# Pairing a minibinder with a strand of MJ0365

An aspartate sits in a loop just ahead of an exposed strand in MJ0365, an uncharacterized protein from Methanocaldococcus jannaschii, offering a partner both its backbone and its charge. Here that partner is a 68-residue minibinder.

Target sequence: MAKAIIDIETTGLNPMEHRIVAIGVKLGDRDIILMDESEYYLLVNFWDTVEKEGIEKIIGFNIDFDWQFLKLRSLYHRLKIKHFRKYQGRVDLRQILNGSGGQYRKGTKLVDYCRFLGIDVPEDDANGSEIPELWEKFEEEGDEEAKRKICEHLKRDLERTWELYKILVDCGLIEE

Starting binder: SMEVEQDEDGNFYVIVRPDGRPGIIIFFYDAKEYAERVKEDDDDDLDDDELEEALLEDLIEWAESYLD

Predicted complex (target, then binder):
Amino acid sequence: MAKAIIDIETTGLNPMEHRIVAIGVKLGDRDIILMDESEYYLLVNFWDTVEKEGIEKIIGFNIDFDWQFLKLRSLYHRLKIKHFRKYQGRVDLRQILNGSGGQYRKGTKLVDYCRFLGIDVPEDDANGSEIPELWEKFEEEGDEEAKRKICEHLKRDLERTWELYKILVDCGLIEE
Amino acid sequence: SMEVEQDEDGNFYVIVRPDGRPGIIIFFYDAKEYAERVKEDDDDDLDDDELEEALLEDLIEWAESYLD
């Protein structure tokens, strides 16, 4: 039974108006980064990855955002999916850490918790708000440096999320 | 297609382009965690060159499984 850290990059926040451009998958010491100008083939390859790697649980910081995109964009493309059910198939680190009552009013981010817990990750050349512009450069100009920066951003977020997950397991806030 | 590359720090990664389309799948191992896992499982100590070769072989084999 494999569990995977998942992170996606999108052209916006609403899956009914925007699409997924890249997906990062971390399986312990192994990472897969998927990038495609065709959202259809991006998702076909993602679901193939889920099957090939035997992924039964997805983990992320605010994973419900990623899951909503994966679900609705796959529906739009009429693709067969694996249903990652709440609690049994999805682990949301933001929900665990922010708790109920306050989480929707405070914008505590992944990096805030990482800094609080002393998680040291490589320097990031890009932040999430830059991704739509980088993707546009890649699509319109063939800018390979923009593609590399997106890949590096995904890798860093996967690593940060994985390190945070491990701490939460060690201290008992998550049961494996 | 499949391409084996190295980043600025010397870390290997593999890029797969399924069916010749421009979309990519990129495969990485975390070298530190890989080395730790191998040391726990292996009766023989591997030196740094042997660990690097083993990692690269595993990485290529993994990425090749996506070409079919």

The aspartate is target D29. Beside it, the binder's third strand pairs with the target, I24, I26 and F28 making backbone hydrogen bonds to target M35, I33 and D31. Binder helices flank this pairing. Every structure here is computed, and every verdict on binding comes from a prediction about the interface, not a measurement.

Each design is compared with the working design, the best so far. Residues belong to the binder unless marked as the target's.

## The paired strand

The first design is I24→G/F28→S. The I24 side chain lies against target M35 and K147, and F28 against target D31, I33, C151 and K155. The calculation has no real preference, so the starting binder stays. Both side chains' packing disappears, but the backbone bonds survive and S28 hydrogen-bonds to target K155, suggesting that bulk is dispensable here.

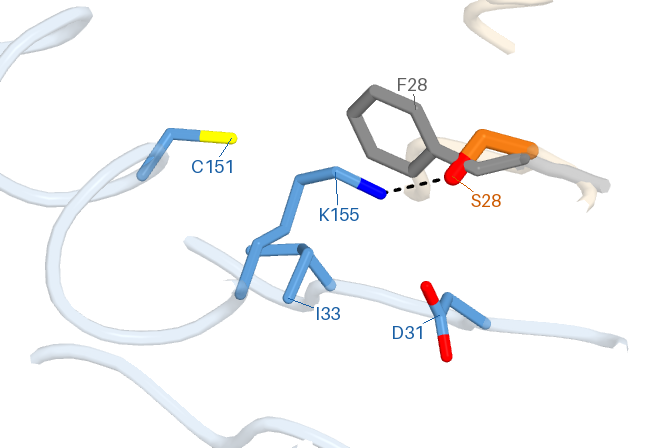
F28→S beside target D31, I33, C151 and K155, with the old side chain gray, the new one orange and target residues blue. These views use one predicted model apiece and draw its polar contacts as dashes; a bond that most other predictions lack is treated as absent in the text.

Next comes I25→W/D30→Y. I25 touches target L34 and N45, while loop residue D30 bonds through its backbone to target D29. The pair is strongly disfavored. W25 adds target I32 and Y30 hydrogen-bonds to target K26, D31 and E159, but F28 loses target I33 and C151. The large rings may shift the strand.

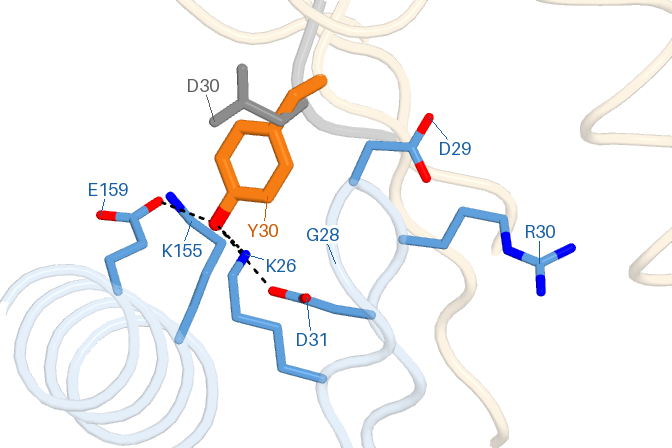
D30→Y near target K26, D29, D31 and E159.

F28→M/Y29→D replaces that same phenylalanine and a tyrosine resting on target R30. The calculation strongly disfavors it. The new aspartate forms a salt bridge with target R30, yet D30 loses its backbone bond to target D29. An exposed charge pair probably cannot repay a loosened strand end.

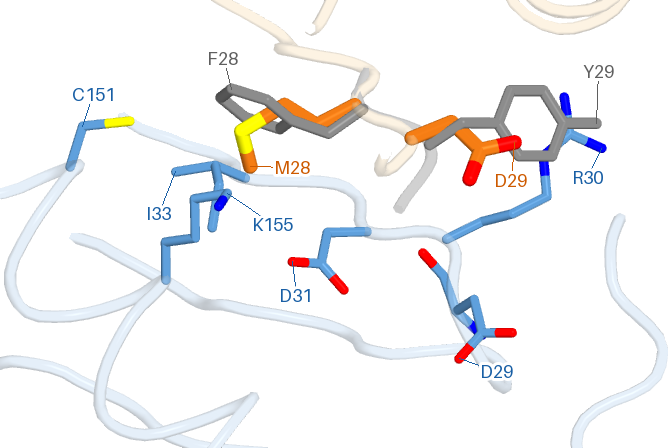
F28→M/Y29→D with target R30, D31, I33 and K155.

F27→M/F28→S removes neighboring rings, one on target I32 and the other reaching target C151 and K155. This is favored and becomes the working design. M27 only grazes target D31, S28 keeps its backbone bond, and S65 gains a backbone hydrogen bond with target K52. Slimmer side chains may let the strands settle together, though neither change can be credited alone.

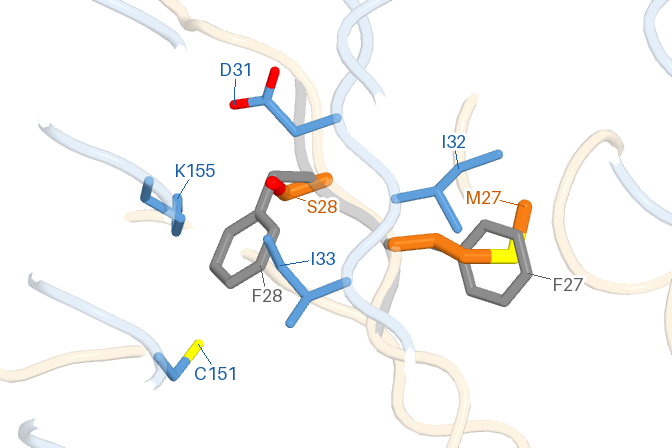
F27→M/F28→S facing target D31, I32, I33, C151 and K155.

## The loop and helices around the strand

In R21→A/G23→D/Y34→H, the original arginine leans on target Y41, the glycine skims target M35 and D36, and the tyrosine brushes target D29. The result is heavily disfavored. A21 loses contact, and although D23 and H34 make hydrogen bonds, D23 sits near the like charge of target D36. Repulsion may contribute, as may the loss of I24's packing.

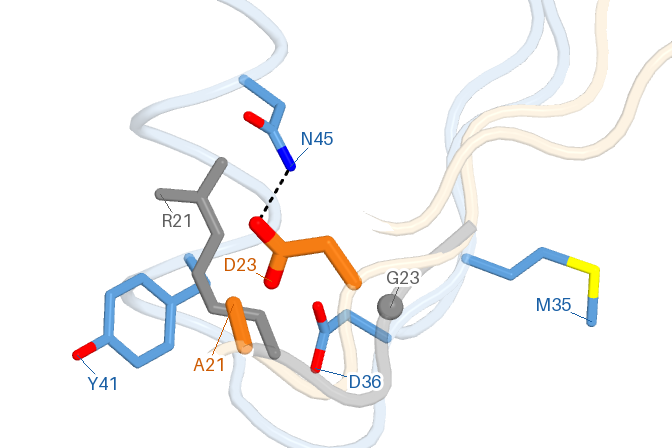
R21→A and G23→D near target M35, D36, Y41 and N45.

R21→M/Y66→E alters the contact with target Y41 and a second-helix tyrosine that lies on target T49 and K52 and hydrogen-bonds to target E53. The calculation disfavors it by a wide margin. M21 still reaches target Y41, whereas E66 gives up the ring's packing and approaches target D48 and E53. Placing an acid among acids is the likelier cost.

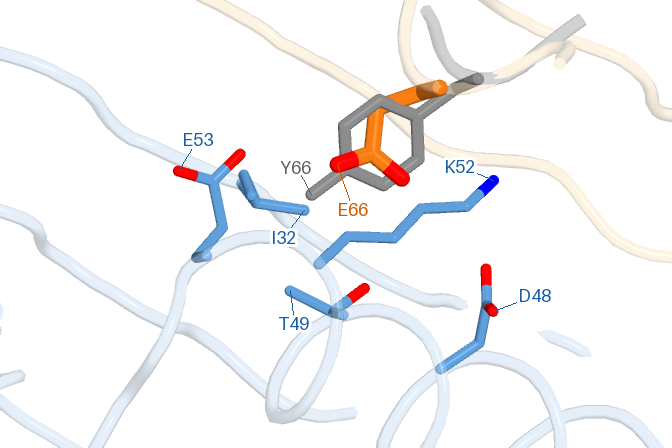
Y66→E among target D48, T49, K52 and E53.

I26→M/E33→Q follows. I26 contacts target I33, and E33, in the first helix, touches target D29, hydrogen-bonds to target W162 and pairs with target K166. The prediction hardly moves, and neither change is kept. M26 adds target C151. Q33 loses both the salt bridge and a like-charge encounter with target E163, effects that may cancel.

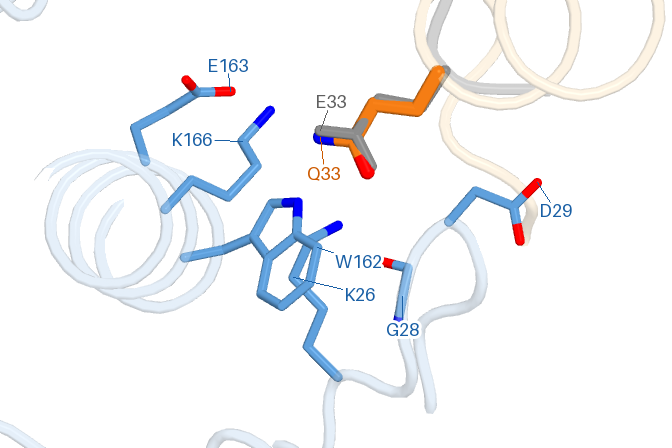
E33→Q beside target D29, W162, E163 and K166.

I25→Q/W62→H exchanges an isoleucine on target L34 and a tryptophan spanning target R30, I32 and E53. It is strongly disfavored, and the binder can no longer be placed reliably. There are no new contacts to interpret, but both changes plausibly strip nonpolar cover from the target strand.

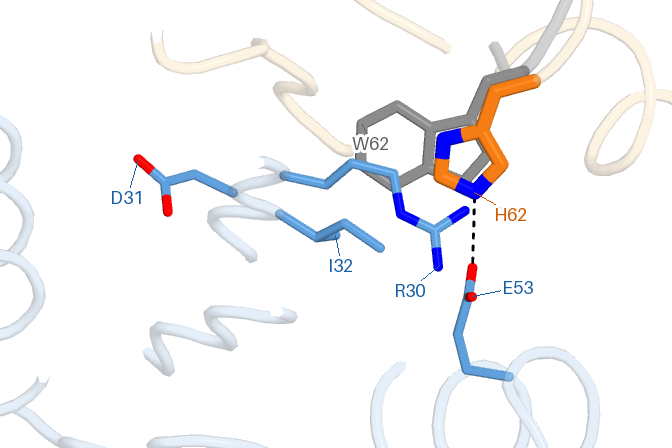
W62→H with target R30, D31, I32 and E53.

With I24→F/I25→L, the isoleucines replaced are those against target M35 and K147 and against target L34. The calculation disfavors this design. Both newcomers still pack, and L25 adds target I32, but F24 lacks the backbone bond to target M35. Fitting the ring may pry the pairing open.

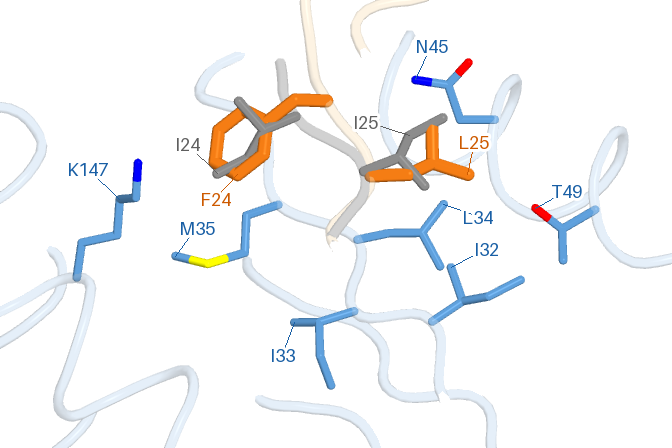
I24→F/I25→L against target I32, L34, M35 and K147.

R21→F/R37→N/Y66→Q involves R21 on target Y41, R37 in a salt bridge with target D29, and Y66 on target T49, K52 and E53. The combination is sharply disfavored. No dependable arrangement of the complex emerges, so blaming the missing tyrosine ring or salt bridge remains a guess.

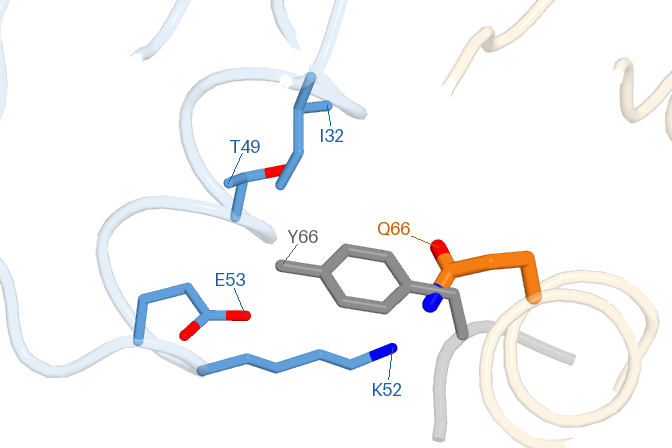
Y66→Q near target T49, K52 and E53.

In P18→K/R21→Q/S65→L, P18 starts out just reaching target N45, R21 rests on target Y41, and S65 has its backbone bond with target K52. Slightly favored by the calculation, this becomes the working design. K18 forms a salt bridge with target D48, K18 and Q21 both hydrogen-bond to target N45, and Q21 retains target Y41. Since L65 makes little contact, the loop's polar matches seem the likelier source of the gain.

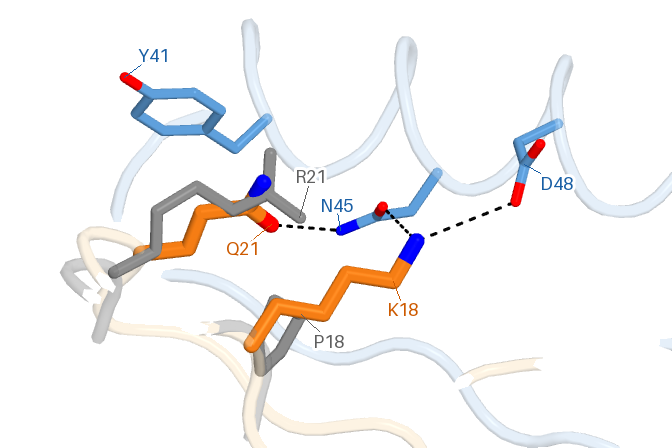
P18→K and R21→Q with target Y41, N45 and D48.

## The strand's side chains and the interface rim

I24→V/D44→P shortens a side chain touching target K147 and replaces a loop residue with no lasting target contact. It is neither favored nor disfavored, and is set aside. V24 loses target K147 but holds the backbone bond to target M35, apparently the more important interaction. P44 stays out of contact.

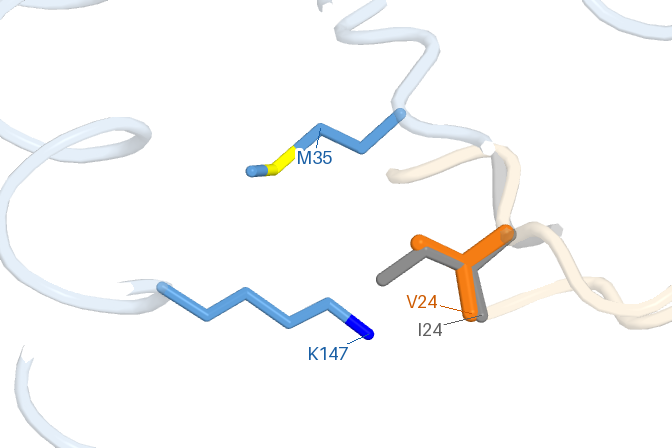
I24→V beside target M35 and K147.

I25→M/Y29→H changes the residue on target L34 and the ring over target D29 and R30. The calculation rates it about level, leaving the working design in place. M25 covers target I32 and L34, while H29 rests on target R30 and hydrogen-bonds to target D29. Each seems to preserve its predecessor's role.

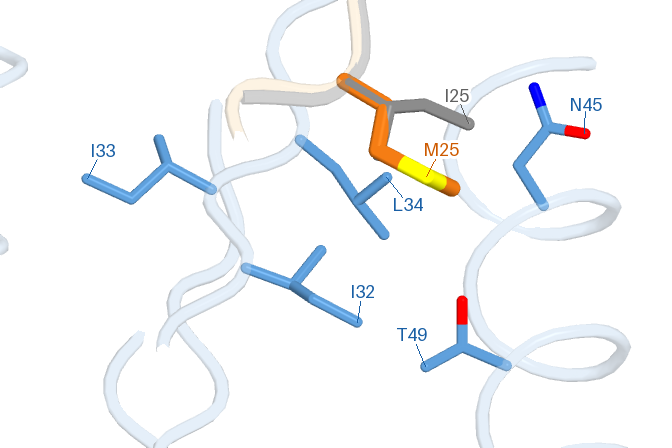
I25→M near target I32, L34 and N45.

For M27→L/A54→L, the methionine now lies on target I32, and the helical alanine has no steady partner on the target. The outcome is essentially a tie, and nothing carries forward. L27 also meets target I32 and L54 adds no contact, so leucine appears an adequate substitute.

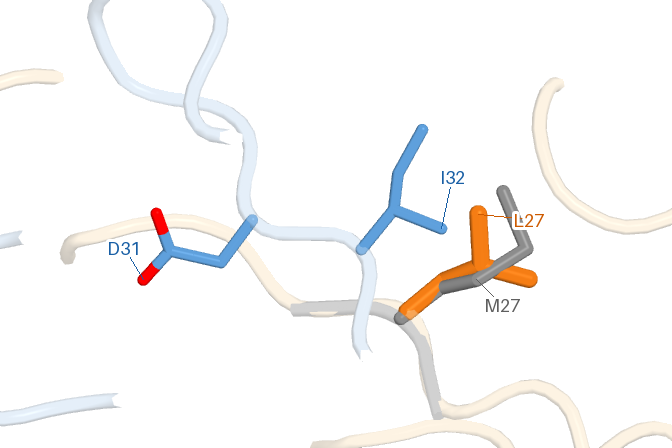
M27→L with target D31 and I32.

Y29→N/Y66→H replaces the tyrosines on target D29 and R30 and on target T49, K52 and E53. The calculation strongly disfavors the pair. H66 keeps its partners, but N29 scarcely reaches its own, and E33 loses its bonds to target W162 and K166. Losing the ring at 29 may unsettle this end, although a cost from H66 cannot be excluded.

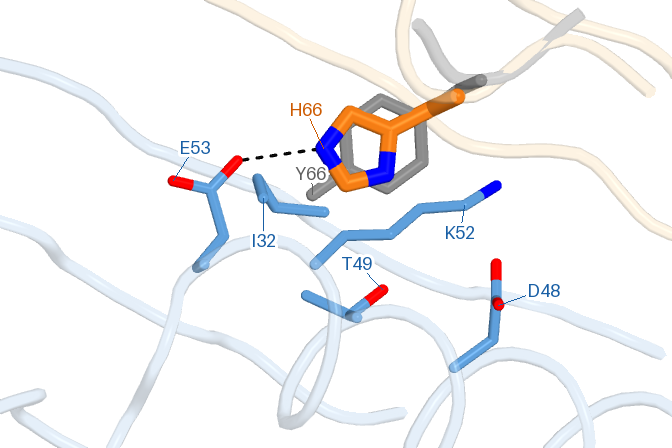
Y66→H against target T49, K52 and E53.

V14→A/I24→V trims a second-strand valine with no steady target contact and the isoleucine on target K147. It is slightly favored and becomes the working design. V24 keeps only its backbone bond, while elsewhere Y13 meets target K155, I25 regains target N45, and D68 pairs with target K52. Because V24 brought no gain alongside P44, A14 may help indirectly, despite not engaging the target.

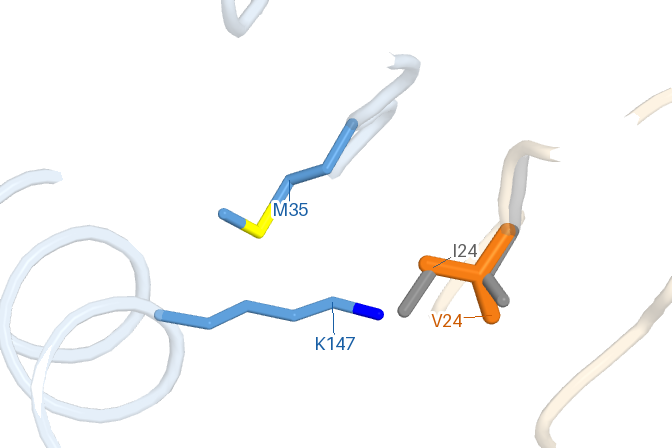
I24→V next to target M35 and K147.

V24→I/E33→L restores isoleucine opposite target M35 and replaces the glutamate contacting target D29, W162 and K166. The calculation is indifferent, so the working design stands. I24 keeps the backbone bond, and L33 lies against target D29 and W162. Nonpolar contact may make up for the lost polar bonds.

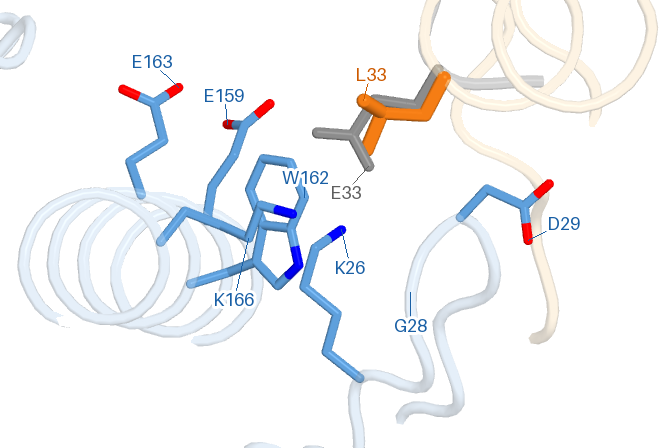
E33→L among target D29, W162, E163 and K166.

M27→V/L65→D alters the methionine on target I32 and a leucine grazing target K52. This design is disfavored. V27 still touches target I32 and D65 makes a backbone bond with target K52, but D68 loses its salt bridge, Y13 leaves target K155, and E33's bond to target W162 breaks. Aspartate's poor fit to helices could contribute, but the contacts do not settle the cause.

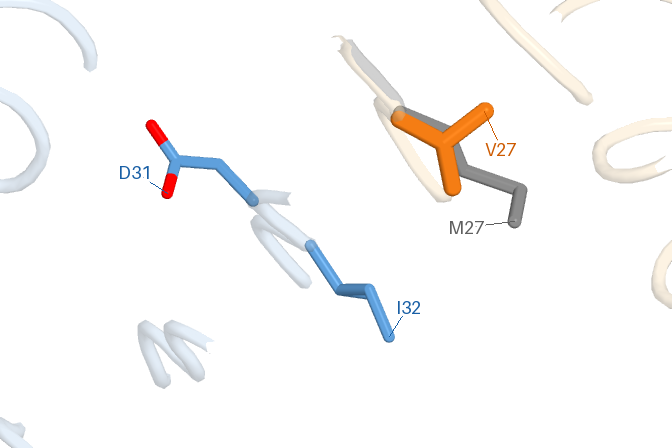
M27→V beside target D31 and I32.

## The interface as a whole

The best design overall carries V14→A/P18→K/R21→Q/I24→V/F27→M/F28→S/S65→L. The calculation strongly favors it over the start and predicts its interface with confidence.

Final binder: SMEVEQDEDGNFYAIVRKDGQPGVIIMSYDAKEYAERVKEDDDDDLDDDELEEALLEDLIEWAELYLD

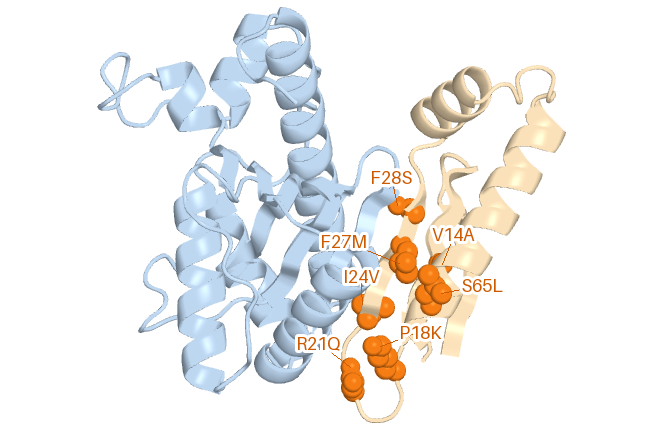
The final complex, with the target pale blue, the binder pale orange and side chains that differ from the start as orange spheres.

The predictions favor unbroken backbone pairing from binder positions 24, 26, 28 and 30 to target M35, I33, D31 and D29. Modest side chains suffice: valine or isoleucine at 24, isoleucine or methionine at 25 and 26, methionine or leucine at 27, and serine at 28. Position 29 appears to need a ring, tyrosine or histidine, over target R30.

Around the strand, the favored designs keep W62 and Y66 against the patch formed by target I32, T49, K52 and E53, with R37 paired to target D29. Hydrogen-bond donors at 18 and 21 suit target N45, with lysine also reaching target D48, while position 33 accepts glutamate, glutamine or leucine.

The predictions argue against large rings at 24, 25 and 30, small polar residues at 29, replacing W62 or Y66, and new acids near target D36, D48 or E53. Each warning comes from changes made in combination, but together they suggest that extra contacts are worth little if they disturb the strand pairing.